# Side-chain replacements in a minibinder against a bacterial DNA alkylation repair protein

Target, a bacterial DNA alkylation repair protein (possibly one domain of it): MHGVRRGRCLDHIFGVADSLLTDSDDMVQKGYGWMLKVASETYQQEVFEYVMKNKTSMPRTTLRYAIEKMPQDWRREAMKKDC

Starting minibinder: SFDELFSLVQKPKKKKIKPKLKDLFKEVAELMIKFSGDDDDDEEAEFIFENADKFSDRTLLLMIFAPLVVLIENNGNGEKSRKILEKLKEIVAN

Co-folded model of the target and the binder:
């Protein structure tokens, strides 16, 4: 049986996202946004929490990609501006 | 370990590795699409592959590394995933 080693796997996934958060290139934003969407297939709650933690820093392009498969109420909450 | 590999992919020392990275991204993306079962991911993976030369080596390495970690940790196509991992290690080795 293969257990999910959630802490280490998520550290690496979010480490990659952290490394790319400041990139203003639209292509990079789409790329790691897609990466987060893919990760959300396994770690939906954790990716949502990551997005919510970083949503003021995260480019809107990346954000839209990352949450595409999430429930509608989660997508609305993630897309809300702070105010 | 993945910790050591993560450090290496962020500071690649080898040059002219882009053709190898494009191939490796294609391999990992194909496995990830089978794992997820989401047909929409074909188009996005193809977009990234077709534009791979516009990414820095570091960026493309990071976009290979994260899906590969997911695949290996979630038992996705174990032999192929391990072969991709070994290729990635070779590319970033000193």
């Amino acid at each position: 049986m293969h257990g999910v080693r959630r802490g280490r796997c998520l550290d690496h996934i979010f480490g990659v996202a952290d490394s790319l958060l400041t990139d203003s290139d639209d292509m990079v934003q789409k790329g790691y946004g897609w990466m987060l969407k893919v990760a959300s297939e396994t770690y939906q709650q954790e990716v949502f929490e990551y997005v919510m933690k970083n949503k003021t820093s995260m480019p809107r392009t990346t954000l839209r990609y990352a949450i595409e498969k999430m429930p509608q109420d989660w997508r609305r909450e993630a897309m809300k501006k702070d105010c | 370990s993945f910790d050591e590999l993560f450090s290496l992919v962020q500071k690649p020392k080898k040059k002219k590795i882009k053709p190898k990275l494009k191939d490796l991204f294609k391999e990992v993306a194909e496995l990830m699409i089978k794992f997820s079962g989401d047909d929409d991911d074909d188009e996005e993976a193809e977009f990234i592959f077709e534009n791979a030369d516009k990414f820095s080596d570091r960026t493309l390495l990071l976009m290979i590394f994260a899906p590969l970690v997911v695949l290996i940790e979630n038992n996705g196509n174990g032999e192929k995933s391990r072969k991709i991992l070994e290729k990635l290690k070779e590319i970033v080795a000193n």

All structures and binding effects described here were computed, not measured.

## F25V

The F25V replacement was predicted to be strongly deleterious, so the starting design remained the incumbent. Binder Phe25, in helix 2, had rested against target Trp34, whereas the mutant could not be placed reliably on the target. The large ring may have supported that contact or the binder's own fold.

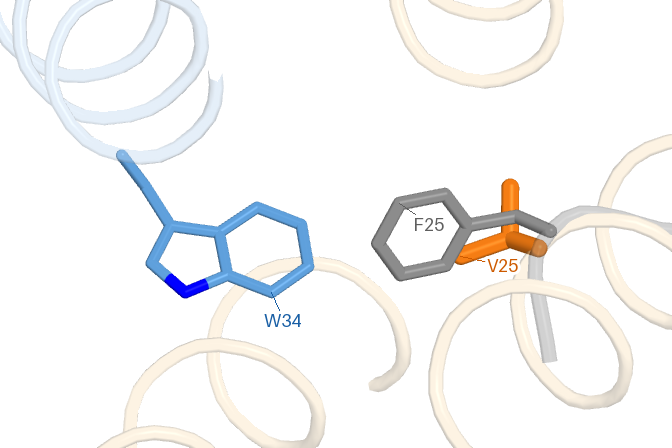
F25V beside target Trp34, with the old side chain gray, the new one orange and target residues blue. The close-ups each come from a single predicted structure, whose polar contacts are dashed; only those that persist from model to model count as bonds in the text.

## I48L

I48L, in helix 3, was expected to enhance affinity and became the incumbent. Isoleucine had touched only target Gly31, while leucine also reached Lys30 and Trp34, perhaps because it branches farther from the backbone. Binder Ala29 also met Trp34, and binder Asp42 took over from Asp41 in bonding to target Trp34 and Lys37.

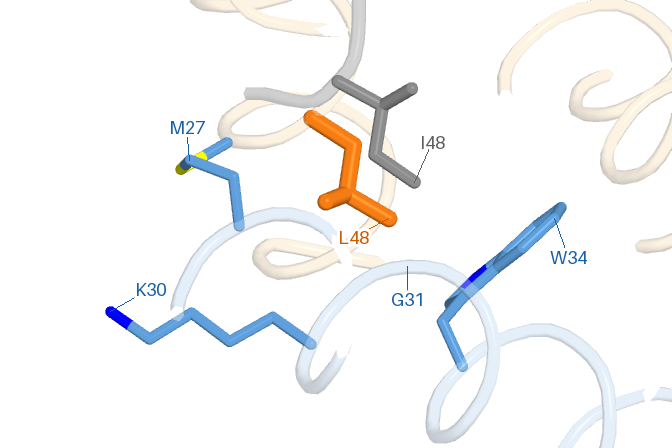
I48L with target Met27, Lys30, Gly31 and Trp34.

## F47M, P67L and V69M

Together, F47M, P67L and V69M were predicted to be beneficial, and all were carried forward. In helix 3, Met47 added target Lys30 to an existing contact with Met27. In helix 4, Met69 extended beyond target Cys9 to His12 and Ile13, while Leu67 kept Trp34 but lost proline's contacts with Met35 and Val38. Binder Phe25 and Ala29 left Trp34.

Methionine's flexible reach may have helped, as may removing a proline from a helix, but no replacement could be credited individually.

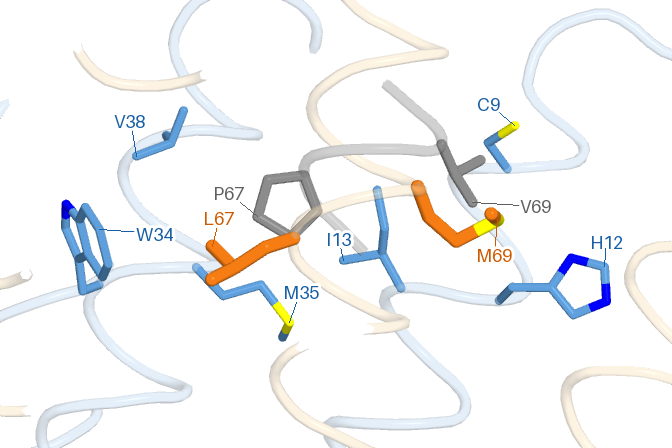
V69M and P67L with target Cys9, His12, Ile13, Trp34, Met35 and Val38.

## L61I

A reduction in affinity was expected from L61I, which was discarded. Neither side chain at this helix 4 position touched the target consistently, yet binder Phe6 lost target His12 and binder Met63 lost target Val28. The effect was presumably indirect, through packing within the binder.

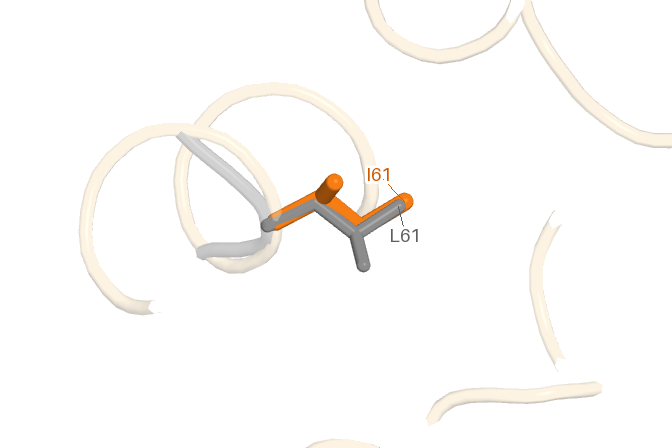
L61I, with no target residue near enough to draw.

## E44I

The E44I mutant was predicted to be beneficial and replaced the incumbent. In helix 3, glutamate had lain against target Trp34 and Tyr65 and hydrogen-bonded to the latter. Isoleucine kept both packing partners without the bond, suggesting that these aromatic rings preferred a nonpolar neighbor to a charged one.

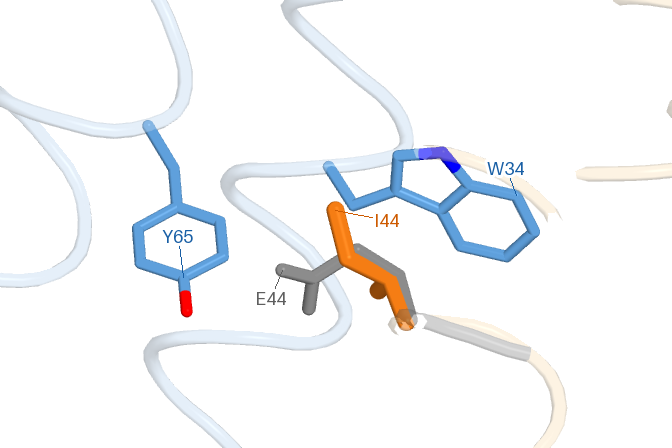
E44I with target Trp34 and Tyr65.

## L48I

Restoring isoleucine with L48I was predicted to be neutral, and leucine stayed. The side chain lost target Gly31 but held Trp34, while binder Ile33 and Lys54 picked up target Trp34 and Met27, respectively. Leucine's earlier advantage apparently depended on the surrounding sequence.

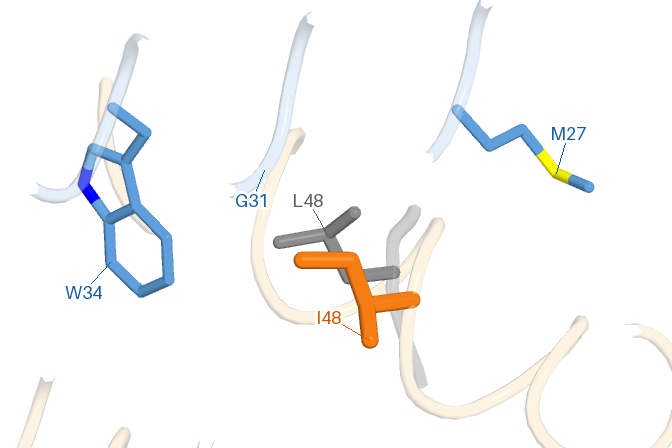
L48I with target Met27, Gly31 and Trp34.

## F6I

F6I, in helix 1, was expected to reduce affinity and was not kept. Phenylalanine had covered target His12, Gly15 and Val16, whereas isoleucine made no lasting contact. Binder Asp3 and Gln10 also lost their hydrogen bonds to target His12 and Ser19, so the ring probably helped seat the whole helix.

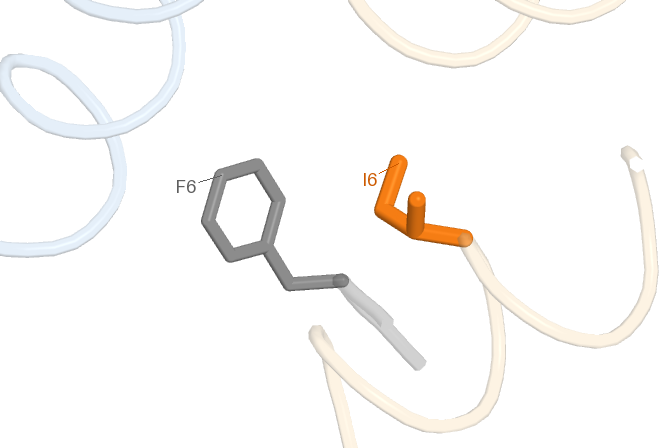
F6I, with the old binder laid onto the new pose and no target residue near enough to draw.

## F65L

For F65L, a large reduction in affinity was expected, and the incumbent stood. Phe65, in helix 4, had pressed against target His12 and Val16, but leucine only grazed Val16. Binder Phe2, Asp3 and Phe6 lost contacts too, suggesting that this ring also steadied helix 1 against the target.

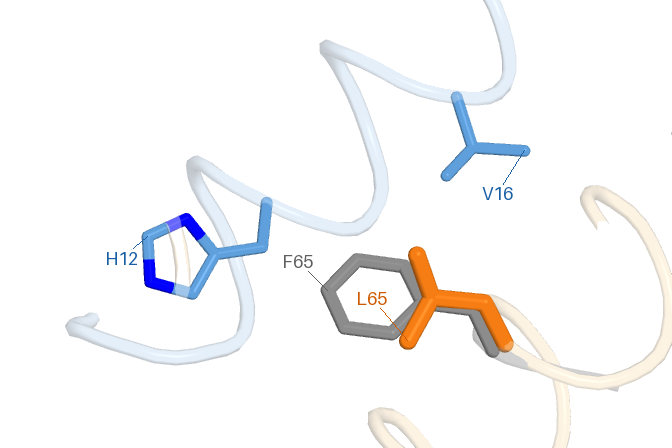
F65L with target His12 and Val16.

## A66G

A66G was predicted to be beneficial, giving a new incumbent. Alanine in helix 4 had contacted target Val16 and Met35, while glycine merely brushed these and Ile13. However, binder Leu62 gained target Ser19 and binder Met63 gained target Gly31. Removing the methyl group may have let the helix settle more snugly, outweighing glycine's usual cost to helix stability.

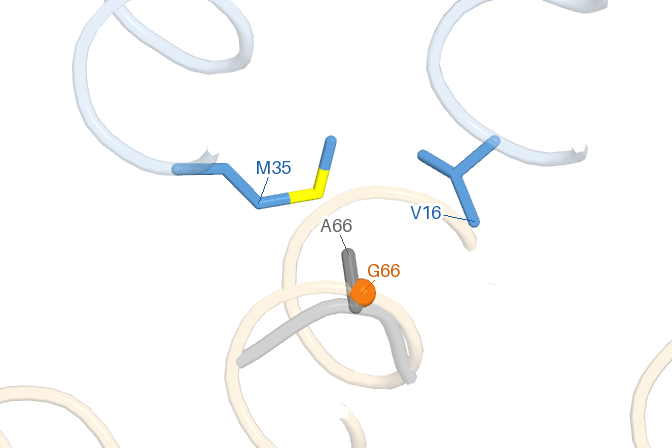
A66G with target Val16 and Met35.

## L48S

The L48S mutant was expected to reduce affinity and was dropped. Serine gave up leucine's contacts with target Gly31 and Trp34 and scarcely reached Met27. Although binder Ala29 and Ile33 now met Trp34, a small polar residue seemed a poor substitute for a bulky aliphatic one.

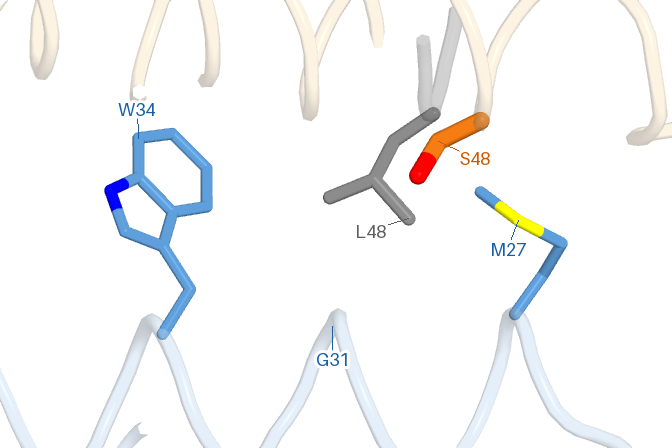
L48S with target Met27, Gly31 and Trp34.

## N74I

Predicted to be neutral, N74I left the incumbent in place. Asn74, in helix 4, had hydrogen-bonded to target Thr42 and the backbone of Val38. Isoleucine instead leaned on Thr42, and binder Glu73 gained a bond to the backbone of target Gly7. These gains may have offset the losses.

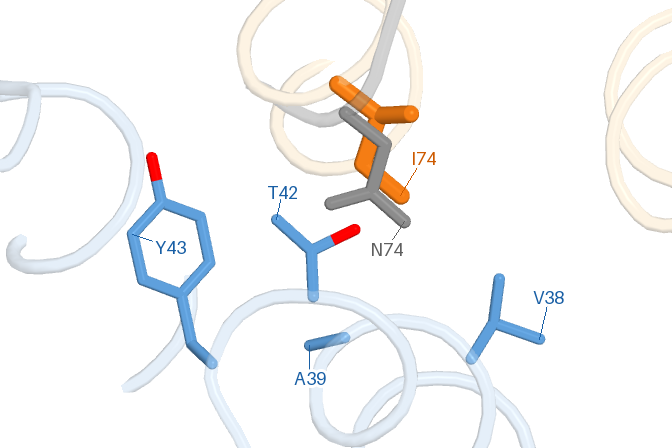
N74I with target Val38, Ala39, Thr42 and Tyr43.

## M63L

No appreciable change in affinity was expected from M63L, so methionine was retained. Leucine at this helix 4 position kept target Gly31 and exchanged Val28 for Leu20 and Tyr32. Either hydrophobic side chain seemed to suit this largely nonpolar patch.

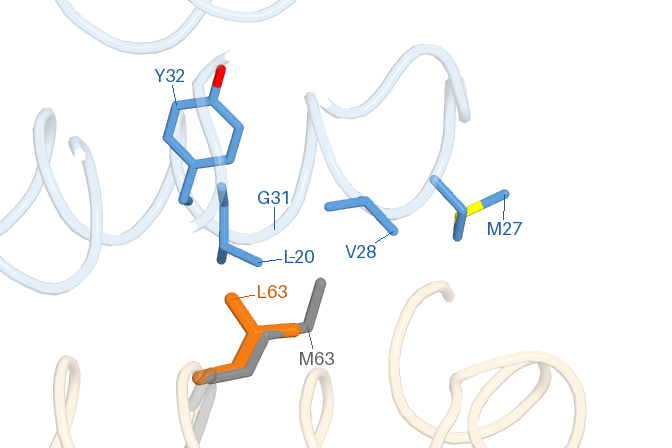
M63L with target Leu20, Met27, Val28, Gly31 and Tyr32.

## D40S

D40S, in helix 3, was predicted to be neutral and was not adopted. Aspartate had sat near the similarly charged target Glu68, while serine hydrogen-bonded to target Lys37. The change looked chemically favorable, but exposure to water may have muted both interactions.

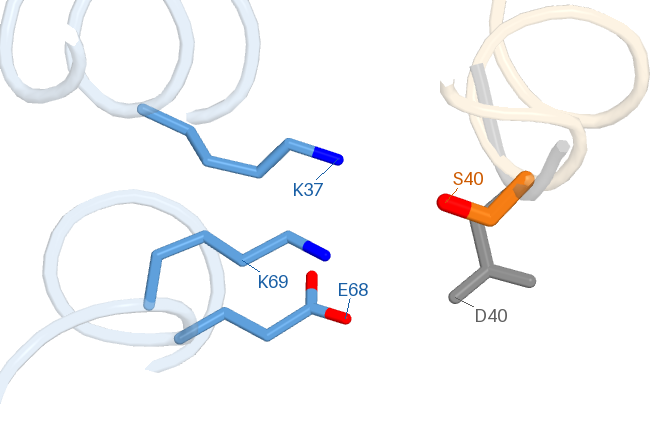
D40S with target Lys37, Glu68 and Lys69.

## F2Y

With F2Y, affinity was expected to remain about the same, and the incumbent stayed. Tyrosine in helix 1 preserved phenylalanine's contact with target Cys9 and added His12. The extra contact brought no evident advantage.

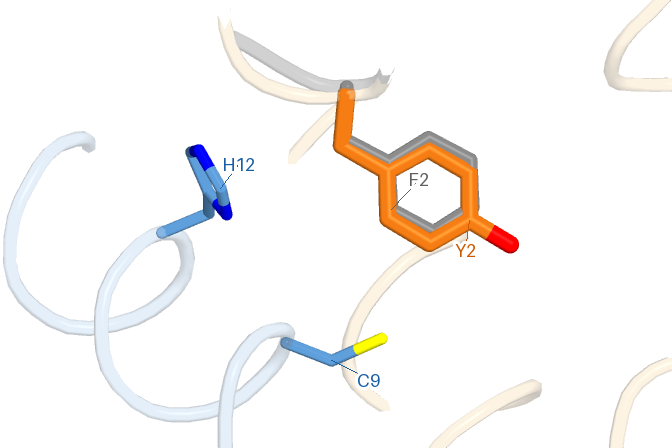
F2Y with target Cys9 and His12.

## E30G

The E30G replacement was predicted to be neutral and was left out. Neither residue at this helix 2 position engaged the target persistently, which probably explained the tolerance.

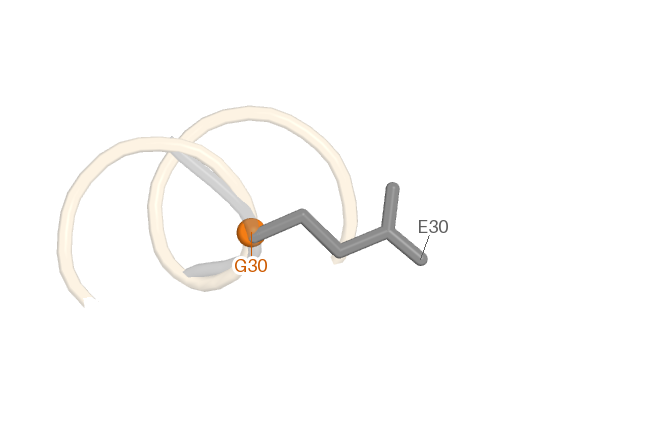
E30G, with no target residue near enough to draw.

## Q10M, D40S and L62Q

Combining Q10M, D40S and L62Q was predicted to be neutral, and none was kept. Met10 traded glutamine's hydrogen bond to target Ser19 for packing against Val16 and Ser19. Gln62 did roughly the reverse, bonding to Ser19 but losing leucine's packing on Val16, Ser19 and Leu20. Ser40 again bonded to target Lys37. The exchanges at positions 10 and 62 may have compensated for each other, though neither was tested alone.

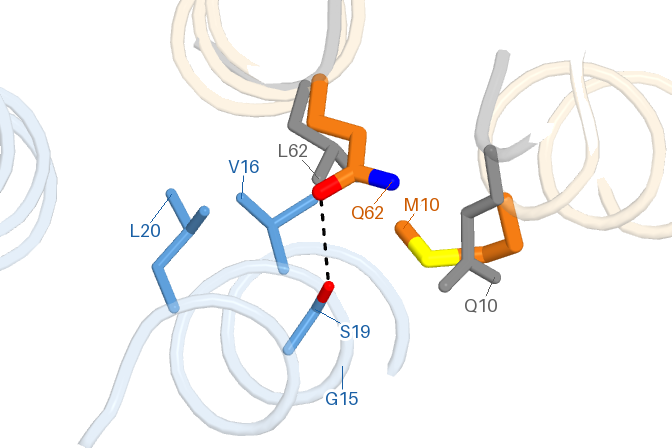
L62Q and Q10M with target Gly15, Val16, Ser19 and Leu20.

## M63D

M63D was expected to reduce affinity sharply and was rejected. Methionine had lain against target Val28 and Gly31, but the mutant yielded no dependable binding pose. Since leucine had been tolerated, the likely problem was burying a short, charged side chain against a nonpolar surface.

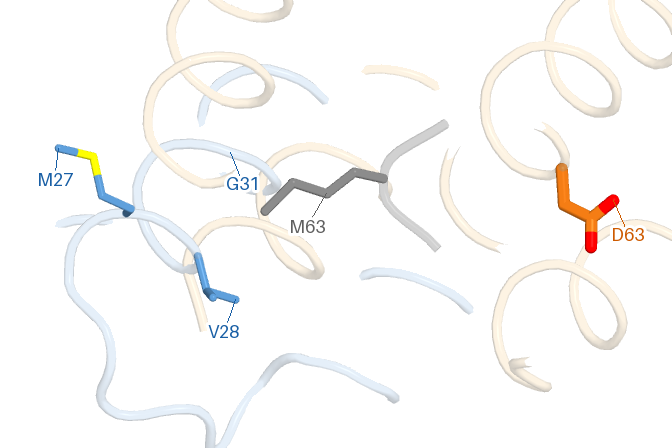
M63D laid onto the earlier design's pose, with target Met27, Val28 and Gly31.

## D3S

The prediction for D3S was neutral, leaving the incumbent unchanged. Asp3, in helix 1, had formed a salt bridge with target Arg8 and a hydrogen bond with His12, whereas serine only skimmed His12. Those polar links apparently contributed little.

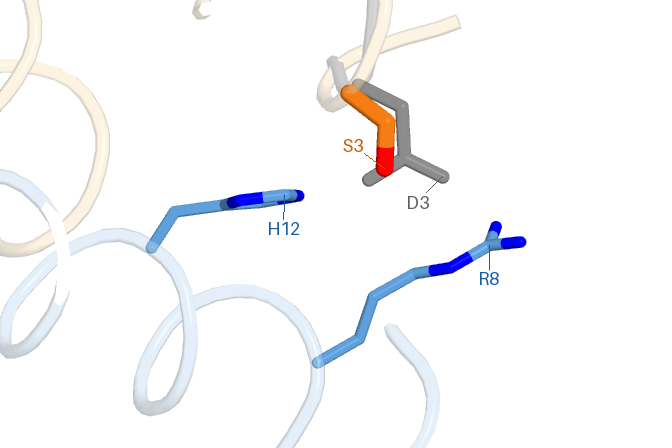
D3S with target Arg8 and His12.

## The final design

The best design was the incumbent established by A66G, carrying E44I, F47M, I48L, A66G, P67L and V69M. It was expected to have much higher affinity than the starting design, and its interface was modelled with confidence.

Final sequence: SFDELFSLVQKPKKKKIKPKLKDLFKEVAELMIKFSGDDDDDEIAEMLFENADKFSDRTLLLMIFGLLMVLIENNGNGEKSRKILEKLKEIVAN

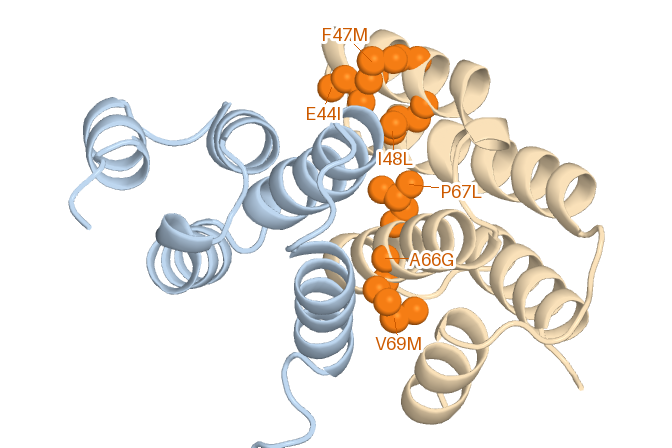
The final complex, with the target pale blue, the binder pale orange and side chains that differ from the start as orange spheres.

## What the target wants from a binder

The predictions favored nonpolar coverage of two target regions. Around target His12 and Val16, they favored aromatic rings at binder positions 6 and 65, where aliphatic substitutes fared poorly, especially at 65. Glycine was preferred to alanine at neighboring position 66.

Along target Val28, Gly31, Trp34 and Tyr65, they favored isoleucine at binder position 44, leucine or, depending on context, isoleucine at 48, and methionine or leucine at 63. Binder Met47, Leu67 and Met69 were supported only as a group.

Individual polar contacts at binder positions 3, 40 and 74 mattered less. The predictions argued against a negative charge at 44 or 63, serine at 48, and the β-branched replacements tried at binder Phe25 and Leu61, two residues that may have mattered mainly for holding the binder in shape.